# Side-chain changes in a nanobody designed against a HicA family toxin

The nanobody covered a patch of helix, strand and loop on a bacterial HicA family toxin, part of a type II toxin-antitoxin system. All structures were modeled, and every effect on binding was predicted rather than measured.

Target sequence: MPWCESSPVARGKLRVLSGQEVCLILERHGFRRLRQRGSHIVMQGVSPAGKTTTVPVPNHKELRTGTLLSIIRQSGVPRSEFEERPRRVEYRGEVPLRR

Starting nanobody: QVQLVESGGGLVQAGGSLRLSCAASGLDISDYLLGWFRQAPGKEREFVAAINVVGNPEYADSVKGRFTISRDNSKNTQYLQMNSLKPEDTAVYYCAASRRFFAARASSWDYWGQGTQVTVSS

Co-folded model of the target and the binder:
Amino acid sequence: MPWCESSPVARGKLRVLSGQEVCLILERHGFRRLRQRGSHIVMQGVSPAGKTTTVPVPNHKELRTGTLLSIIRQSGVPRSEFEERPRRVEYRGEVPLRR
Amino acid sequence: QVQLVESGGGLVQAGGSLRLSCAASGLDISDYLLGWFRQAPGKEREFVAAINVVGNPEYADSVKGRFTISRDNSKNTQYLQMNSLKPEDTAVYYCAASRRFFAARASSWDYWGQGTQVTVSS
């Protein structure tokens, strides 16, 4: 049973994304391409405290949902950056808040 | 026009506490990585604390356990609670904001306040 915060927030649908499109999203948030290793692009972000995060991104035309979810988790970039444009209603007191 | 305005600085005795505030206008902080830097005379500006959009903080080793960064998106304001202050904490403190989730260098921060002086006396 996934216990979570008090209110169920509807999660948006993940976009169908290529590895290159994922890398562009990560670059907007400060990641850079460190190297390519076979079919994977190794992306690196460095936090303000200097902590390094490395995320391998498969260079495929279409990433499987599980792969995309793993990249989101490893990168720390909010899932909303990888969702289809939401047409959302927000609730008070939760982040993200919607109207 | 984006503006970040710090407040809460001042003179405090060693061991004391201060709470800095940074009110933003012209942007919605809920979309931003927020942070504090400080600069003592003759030194480079150094990282103090950051808090990301989901509320996870990071701290410089020199302040970890003594300082707490927080954000209140409903007030468009971030805070730095500074406890157990030491004379070496004396500096001008700057709040900052970045559109990026990863902003390791000061040059990666998009917006800066004008600074507030914190002076810690023995």

Numbering is sequential along each chain, with no antibody scheme applied. Initially, the binder's CDR3 lay against target H29 and the strand from G45 to S47, while CDR2 and framework residue F47 covered target P48 and A49. Each step was compared with the reference, meaning the best design up to that point, and all changes were in the binder.

## Step 1: F to L at position 102

Following this CDR3 change, the binder was predicted to bind about as tightly as the reference, which was retained. Leucine kept the backbone hydrogen bond to target H29 and the packing against F31, G45, V46 and S47, losing only T53. An aromatic ring appeared unnecessary here.

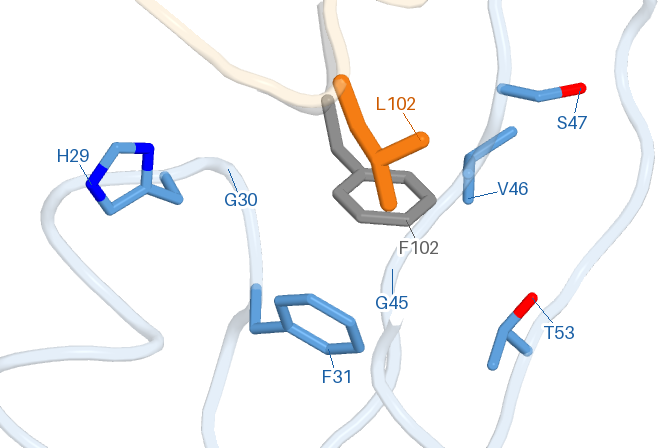
F to L at position 102 near target H29, F31 and V46, with the old side chain gray, the new one orange and target residues blue. These views use one predicted model apiece and draw its polar contacts as dashes; the text goes by what most predictions agree on, which may be fewer bonds.

## Step 2: E to L at position 58, R to D at 100, F to G at 102

After these changes, the binder showed a large predicted loss in affinity, and no reliable complex could be modeled. They removed the side chains that had hydrogen-bonded to target S47, lain against H29 and G30, and covered F31 and the strand, respectively. Their individual effects could not be separated.

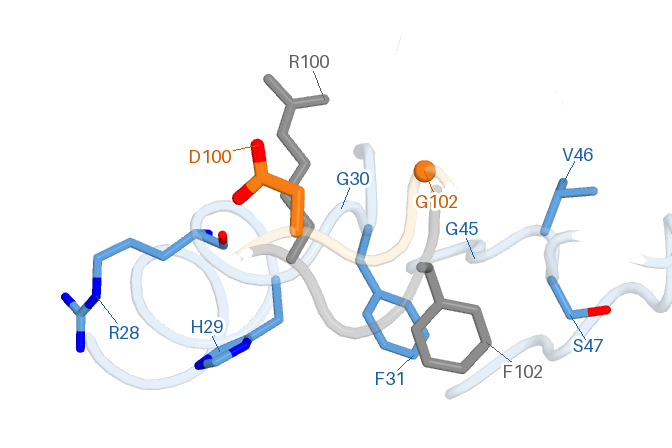
F to G at position 102 and R to D at 100, overlaid on the earlier pose near target H29 and F31.

## Step 3: E to R at position 58

This CDR2 change was a large downgrade to predicted binding and left the binder's placement uncertain. Glutamate had hydrogen-bonded to target S47 and rested against A49. Arginine cannot accept a hydrogen bond as a carboxylate does, and target K51 may have repelled it.

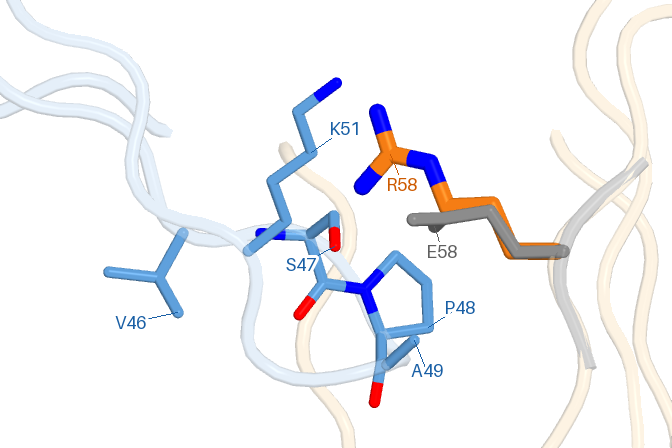
E to R at position 58, overlaid on the earlier pose near target S47, A49 and K51.

## Step 4: F to M at position 102

With methionine, the binder was predicted to bind much more tightly, and it became the reference. M102 kept the backbone bond to target H29 and most of the packing, exchanging T53 for G30, while binder R99 gained a hydrogen bond to H29 involving the backbone. A flexible, unbranched side chain may have seated the loop better than phenylalanine or leucine.

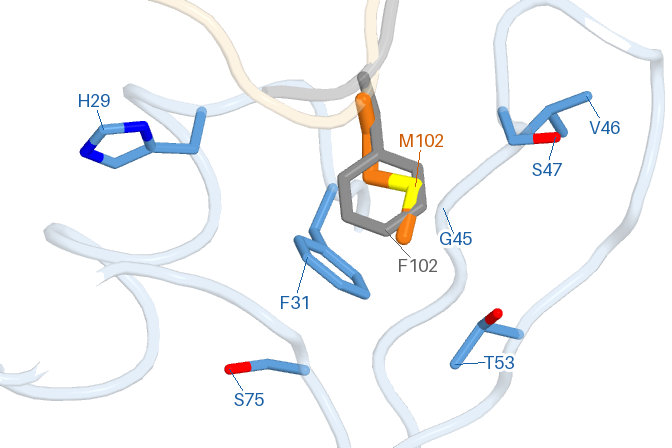
F to M at position 102 near target H29, F31 and V46.

## Step 5: F to Y at position 101, A to M at 104, Y to E at 111

After these CDR3 changes, predicted affinity fell far below that of the reference. Y101 added a hydrogen bond to target H29 and traded P78 for G76 and V77. Position 104 still touched V46, and position 111 had no lasting contact before or after. These contacts did not explain the loss.

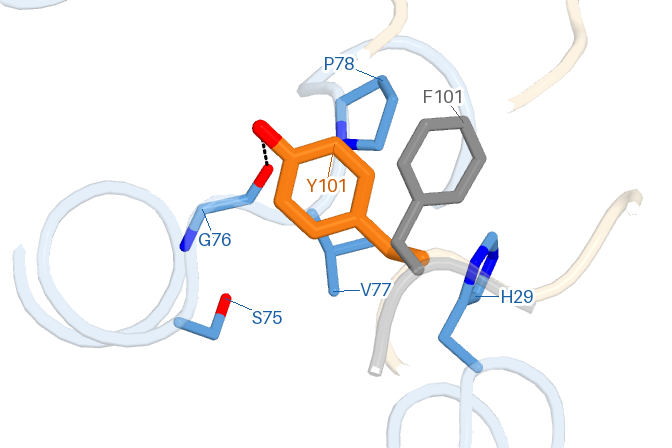
F to Y at position 101 near target H29, G76 and V77.

## Step 6: Y to D at position 59

Aspartate in this CDR2 position was a downgrade to predicted binding. Both side chains only grazed target A49, so the cause may have been indirect, such as poorer support for neighboring binder E58.

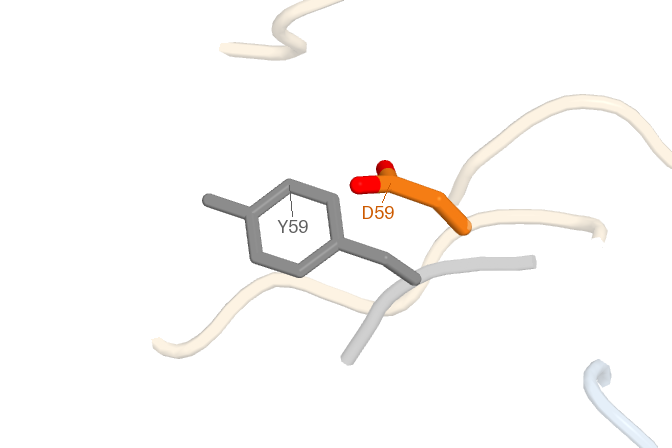
Y to D at position 59, with no target residue close enough to be drawn.

## Step 7: A to K at position 103

Following this CDR3 change, the binder was expected to bind less tightly. Alanine had brushed target V46 and P48. K103 formed a backbone hydrogen bond with V46, and binder M102 reached T53. Placing a positive charge near target R32 may have outweighed these additions.

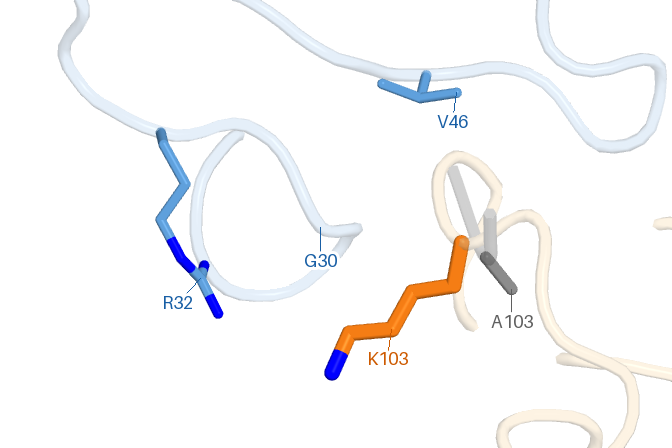
A to K at position 103 near target R32 and V46.

## Step 8: M to K at position 102

With lysine, the binder showed a large loss in predicted affinity. K102 kept the bond to target H29 and most of the packing except S47, while binder F101 gained V77. Lysine resembles methionine in shape, so the likely cost was shielding a charge from water beside target F31 and V46.

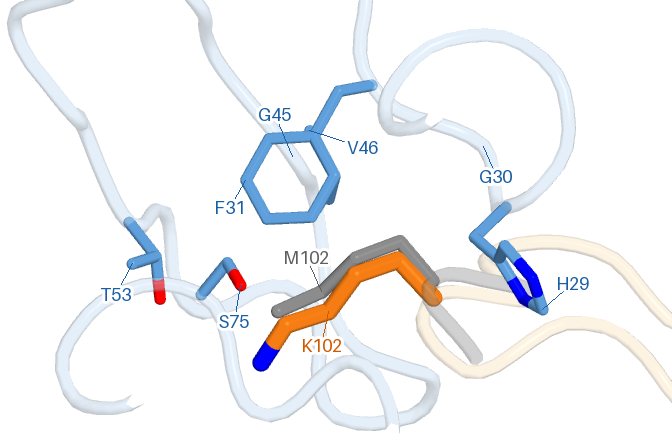
M to K at position 102 near target F31, G45 and V46.

## Step 9: R to E at position 100

This charge reversal in CDR3 was a large downgrade to predicted binding. Both residues lay against target H29, so the contacts did not account for it. Arginine's charge or its long, flat-ended side chain may have mattered.

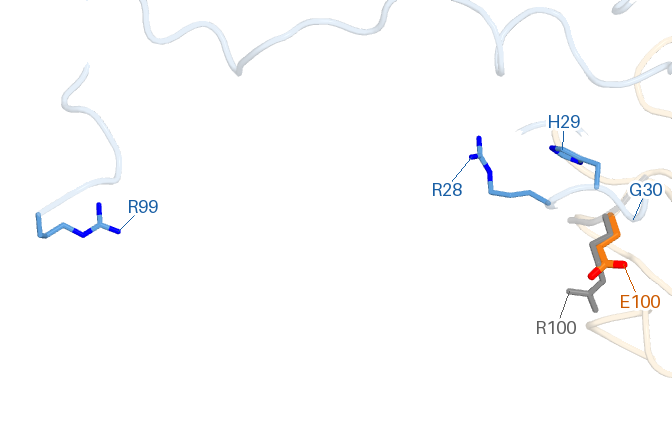
R to E at position 100 near target R28, H29 and G30.

## Step 10: F to Y at position 101

With tyrosine alone, the binder was predicted to bind less tightly. Y101 kept its backbone bond and packing with target H29 but lost P78, possibly because the hydroxyl fitted poorly there. The loss was smaller than in step 5, suggesting that the accompanying changes had contributed in that step.

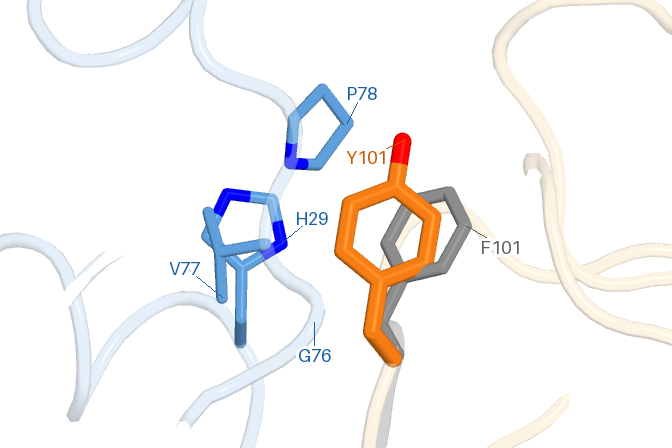
F to Y at position 101 near target H29 and P78.

## Step 11: F to I at position 101

After this change, the binder showed approximate parity in predicted affinity, and the reference was retained. Isoleucine kept target H29 and P78 and added G76 and V77, while binder E58 gained a hydrogen bond to the A49 backbone. The ring seemed dispensable, although the extra contacts brought no evident benefit.

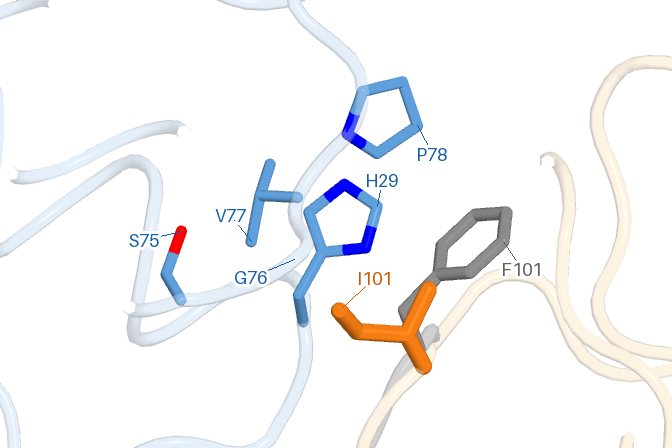
F to I at position 101 near target H29, V77 and P78.

## Step 12: E to K at position 58

Lysine was a large downgrade to predicted binding and gave no dependable model of the complex. As in step 3, a cation replaced the glutamate that bonded to target S47 and touched A49. Both results suggested that this site near target K51 disfavored positive charge.

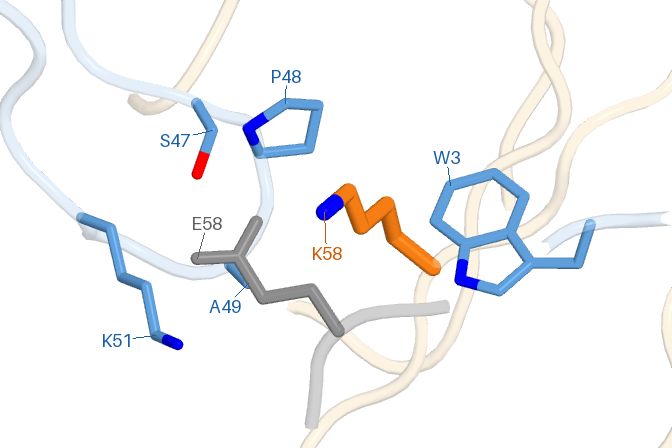
E to K at position 58 near target S47, A49 and K51.

## Step 13: V to I at position 53

Following this CDR2 change, the binder was expected to bind less tightly. Both side chains rested on target P78, and binder F101 gained G76. The contacts showed no clear cause, though the extra carbon may have crowded the site.

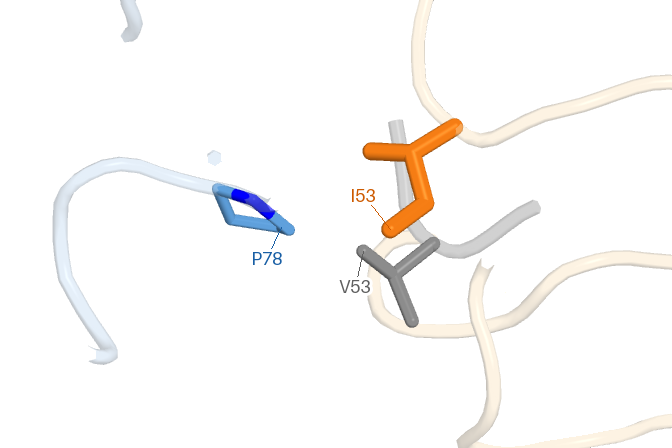
V to I at position 53 beside target P78.

## Step 14: R to S at position 99

After this CDR3 change, predicted affinity dropped sharply. The backbone-mediated hydrogen bond to target H29 survived, pointing to some other role for arginine. Attraction to nearby target E81 was one possibility.

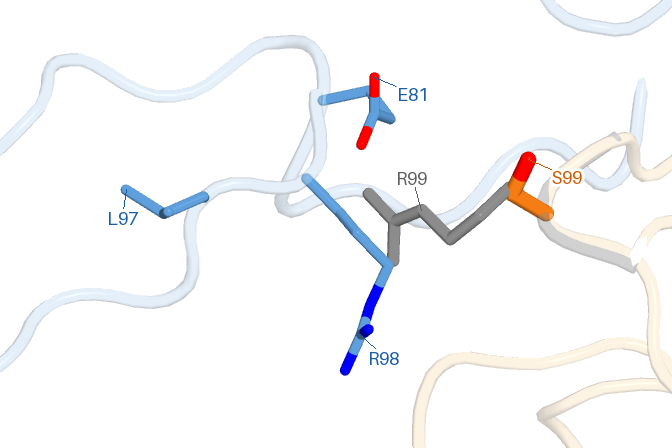
R to S at position 99 near target E81, L97 and R98.

## Step 15: V to G at position 54, A to P at 104, S to D at 108

Together these changes were an upgrade to predicted binding, and all were carried into the new reference. In CDR2, G54 grazed target S7, where valine had made no lasting contact. In CDR3, P104 kept the contact with V46, and position 108 remained off the interface.

Binder L33 gained target W3 and P48, and binder A50 also reached W3, while F101 lost P78. Proline may have stiffened CDR3 and glycine may have made room for the target's N-terminus, but no single change could be credited.

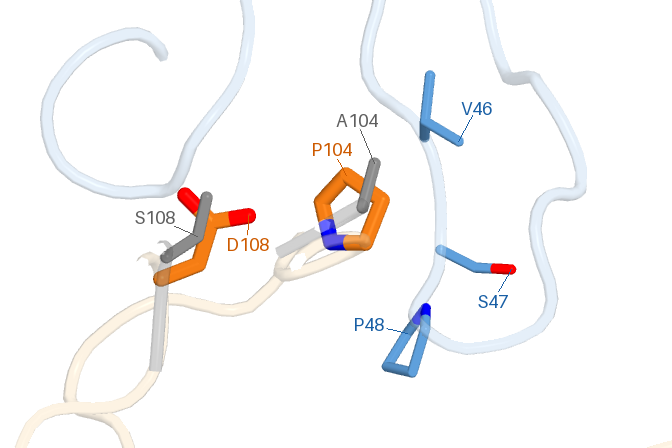
A to P at position 104 and S to D at 108, with target V46, S47 and P48.

## Step 16: L to A at position 33, N to T at 52, F to M at 101

Following these changes, the binder was predicted to bind about as tightly as the reference, which was retained. A33 in CDR1 lost target W3 and P48, and T52 in CDR2 lost its packing and hydrogen bond with W3. M101 stayed on H29 and reached P78 but left W3, C4, G76 and V77.

Binder A50, N56 and E58 also lost contacts with the target's N-terminus, while binder R99 formed a salt bridge with target E81. Either the bridge compensated or the N-terminal contacts were worth little.

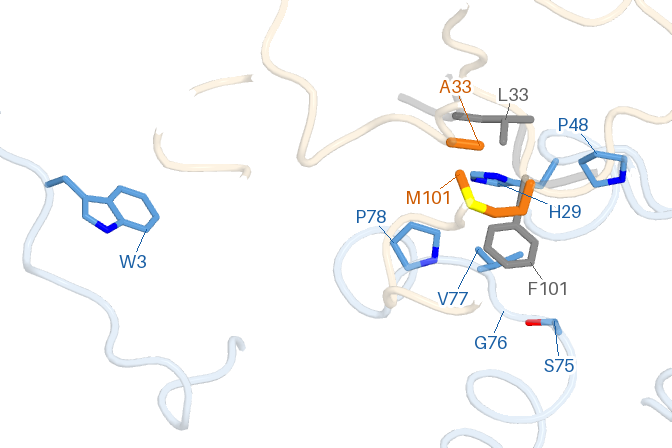
F to M at position 101 and L to A at 33 near target W3, H29 and P48.

## Step 17: R to E at position 100

On the updated reference, glutamate again produced a large predicted loss in affinity. Position 100 still touched target H29, but binder L33 lost W3 and P48, and A50 lost W3. Because step 9 had lost heavily without these differences, the missing arginine was the likelier cause.

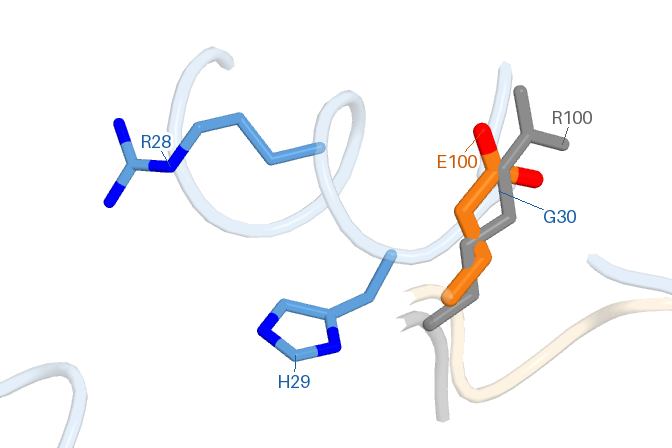
R to E at position 100 beside target R28, H29 and G30.

## Step 18: R to N at position 100

Asparagine was a large downgrade to predicted binding. It kept the contact with target H29, while binder L33, A50 and N52 lost their interactions with W3. Since asparagine is neutral, negative charge alone could not explain the losses here, and arginine itself appeared to be favored.

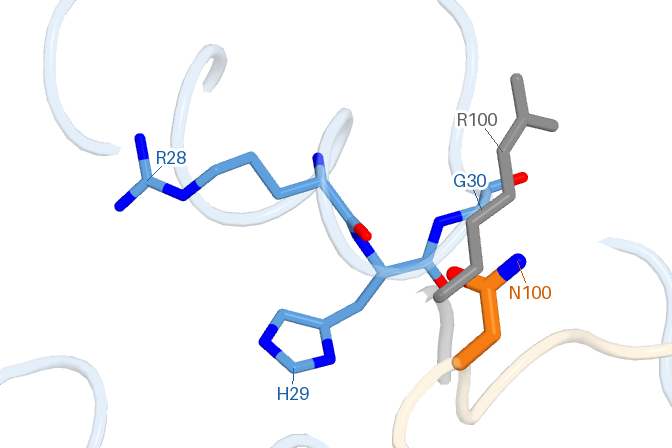
R to N at position 100 near target R28, H29 and G30.

## Step 19: F to A at position 101

With alanine, the binder was predicted to bind more tightly, and it became the reference. A101 kept its backbone bonding to target H29 and its packing with H29, G76 and V77. It gave up W3 and C4, and binder L33, A50 and N52 also released W3.

Binder D31 in CDR1 gained packing on target P78 and a hydrogen bond to S80, and M102 reached T53. Removing the ring may have let the binder settle closer to this surface.

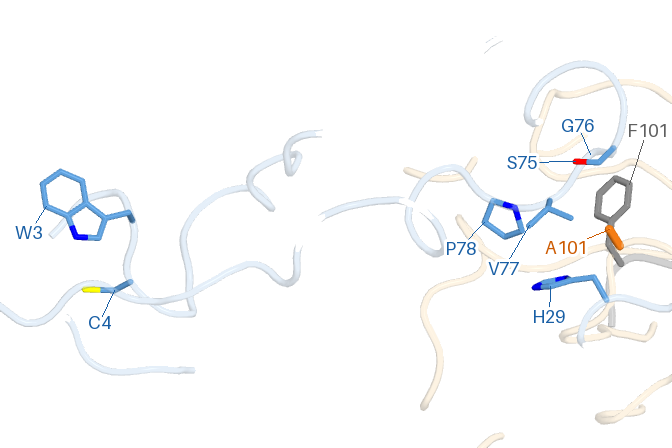
F to A at position 101 near target W3, H29, G76 and V77.

## The resulting design

The design from step 19 was the best overall, with a confidently modeled interface and much stronger predicted binding than the start. It carried V to G at position 54, F to A at 101, F to M at 102, A to P at 104 and S to D at 108.

Final nanobody: QVQLVESGGGLVQAGGSLRLSCAASGLDISDYLLGWFRQAPGKEREFVAAINVGGNPEYADSVKGRFTISRDNSKNTQYLQMNSLKPEDTAVYYCAASRRAMAPRASDWDYWGQGTQVTVSS

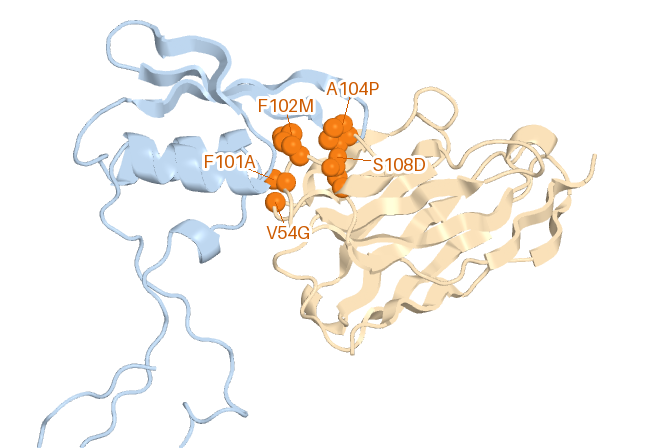
The final complex, with the target pale blue, the binder pale orange and changed side chains as orange spheres.

## What the predictions favored

The modeled interface centered on target H29, held by binder residues 99 to 102 through packing and backbone hydrogen bonds. The predictions favored arginine at 99 and 100, a small residue at 101, and flexible, uncharged methionine at 102 against target F31 and the neighboring strand.

They also favored keeping binder E58 on target S47 and V53 on P78. Binder L33, F47, A50 and W109 surrounded target P48, and D31 bonded to S80, though none was tested alone. G54, P104 and D108 were supported only as a group, and contact with target W3 appeared optional.

The predictions disfavored positive charge at binder 58, lysine at 102 or 103, tyrosine at 101, isoleucine at 53, aspartate at 59, and every tested replacement of R99 or R100. Added contacts alone were a poor guide to predicted affinity.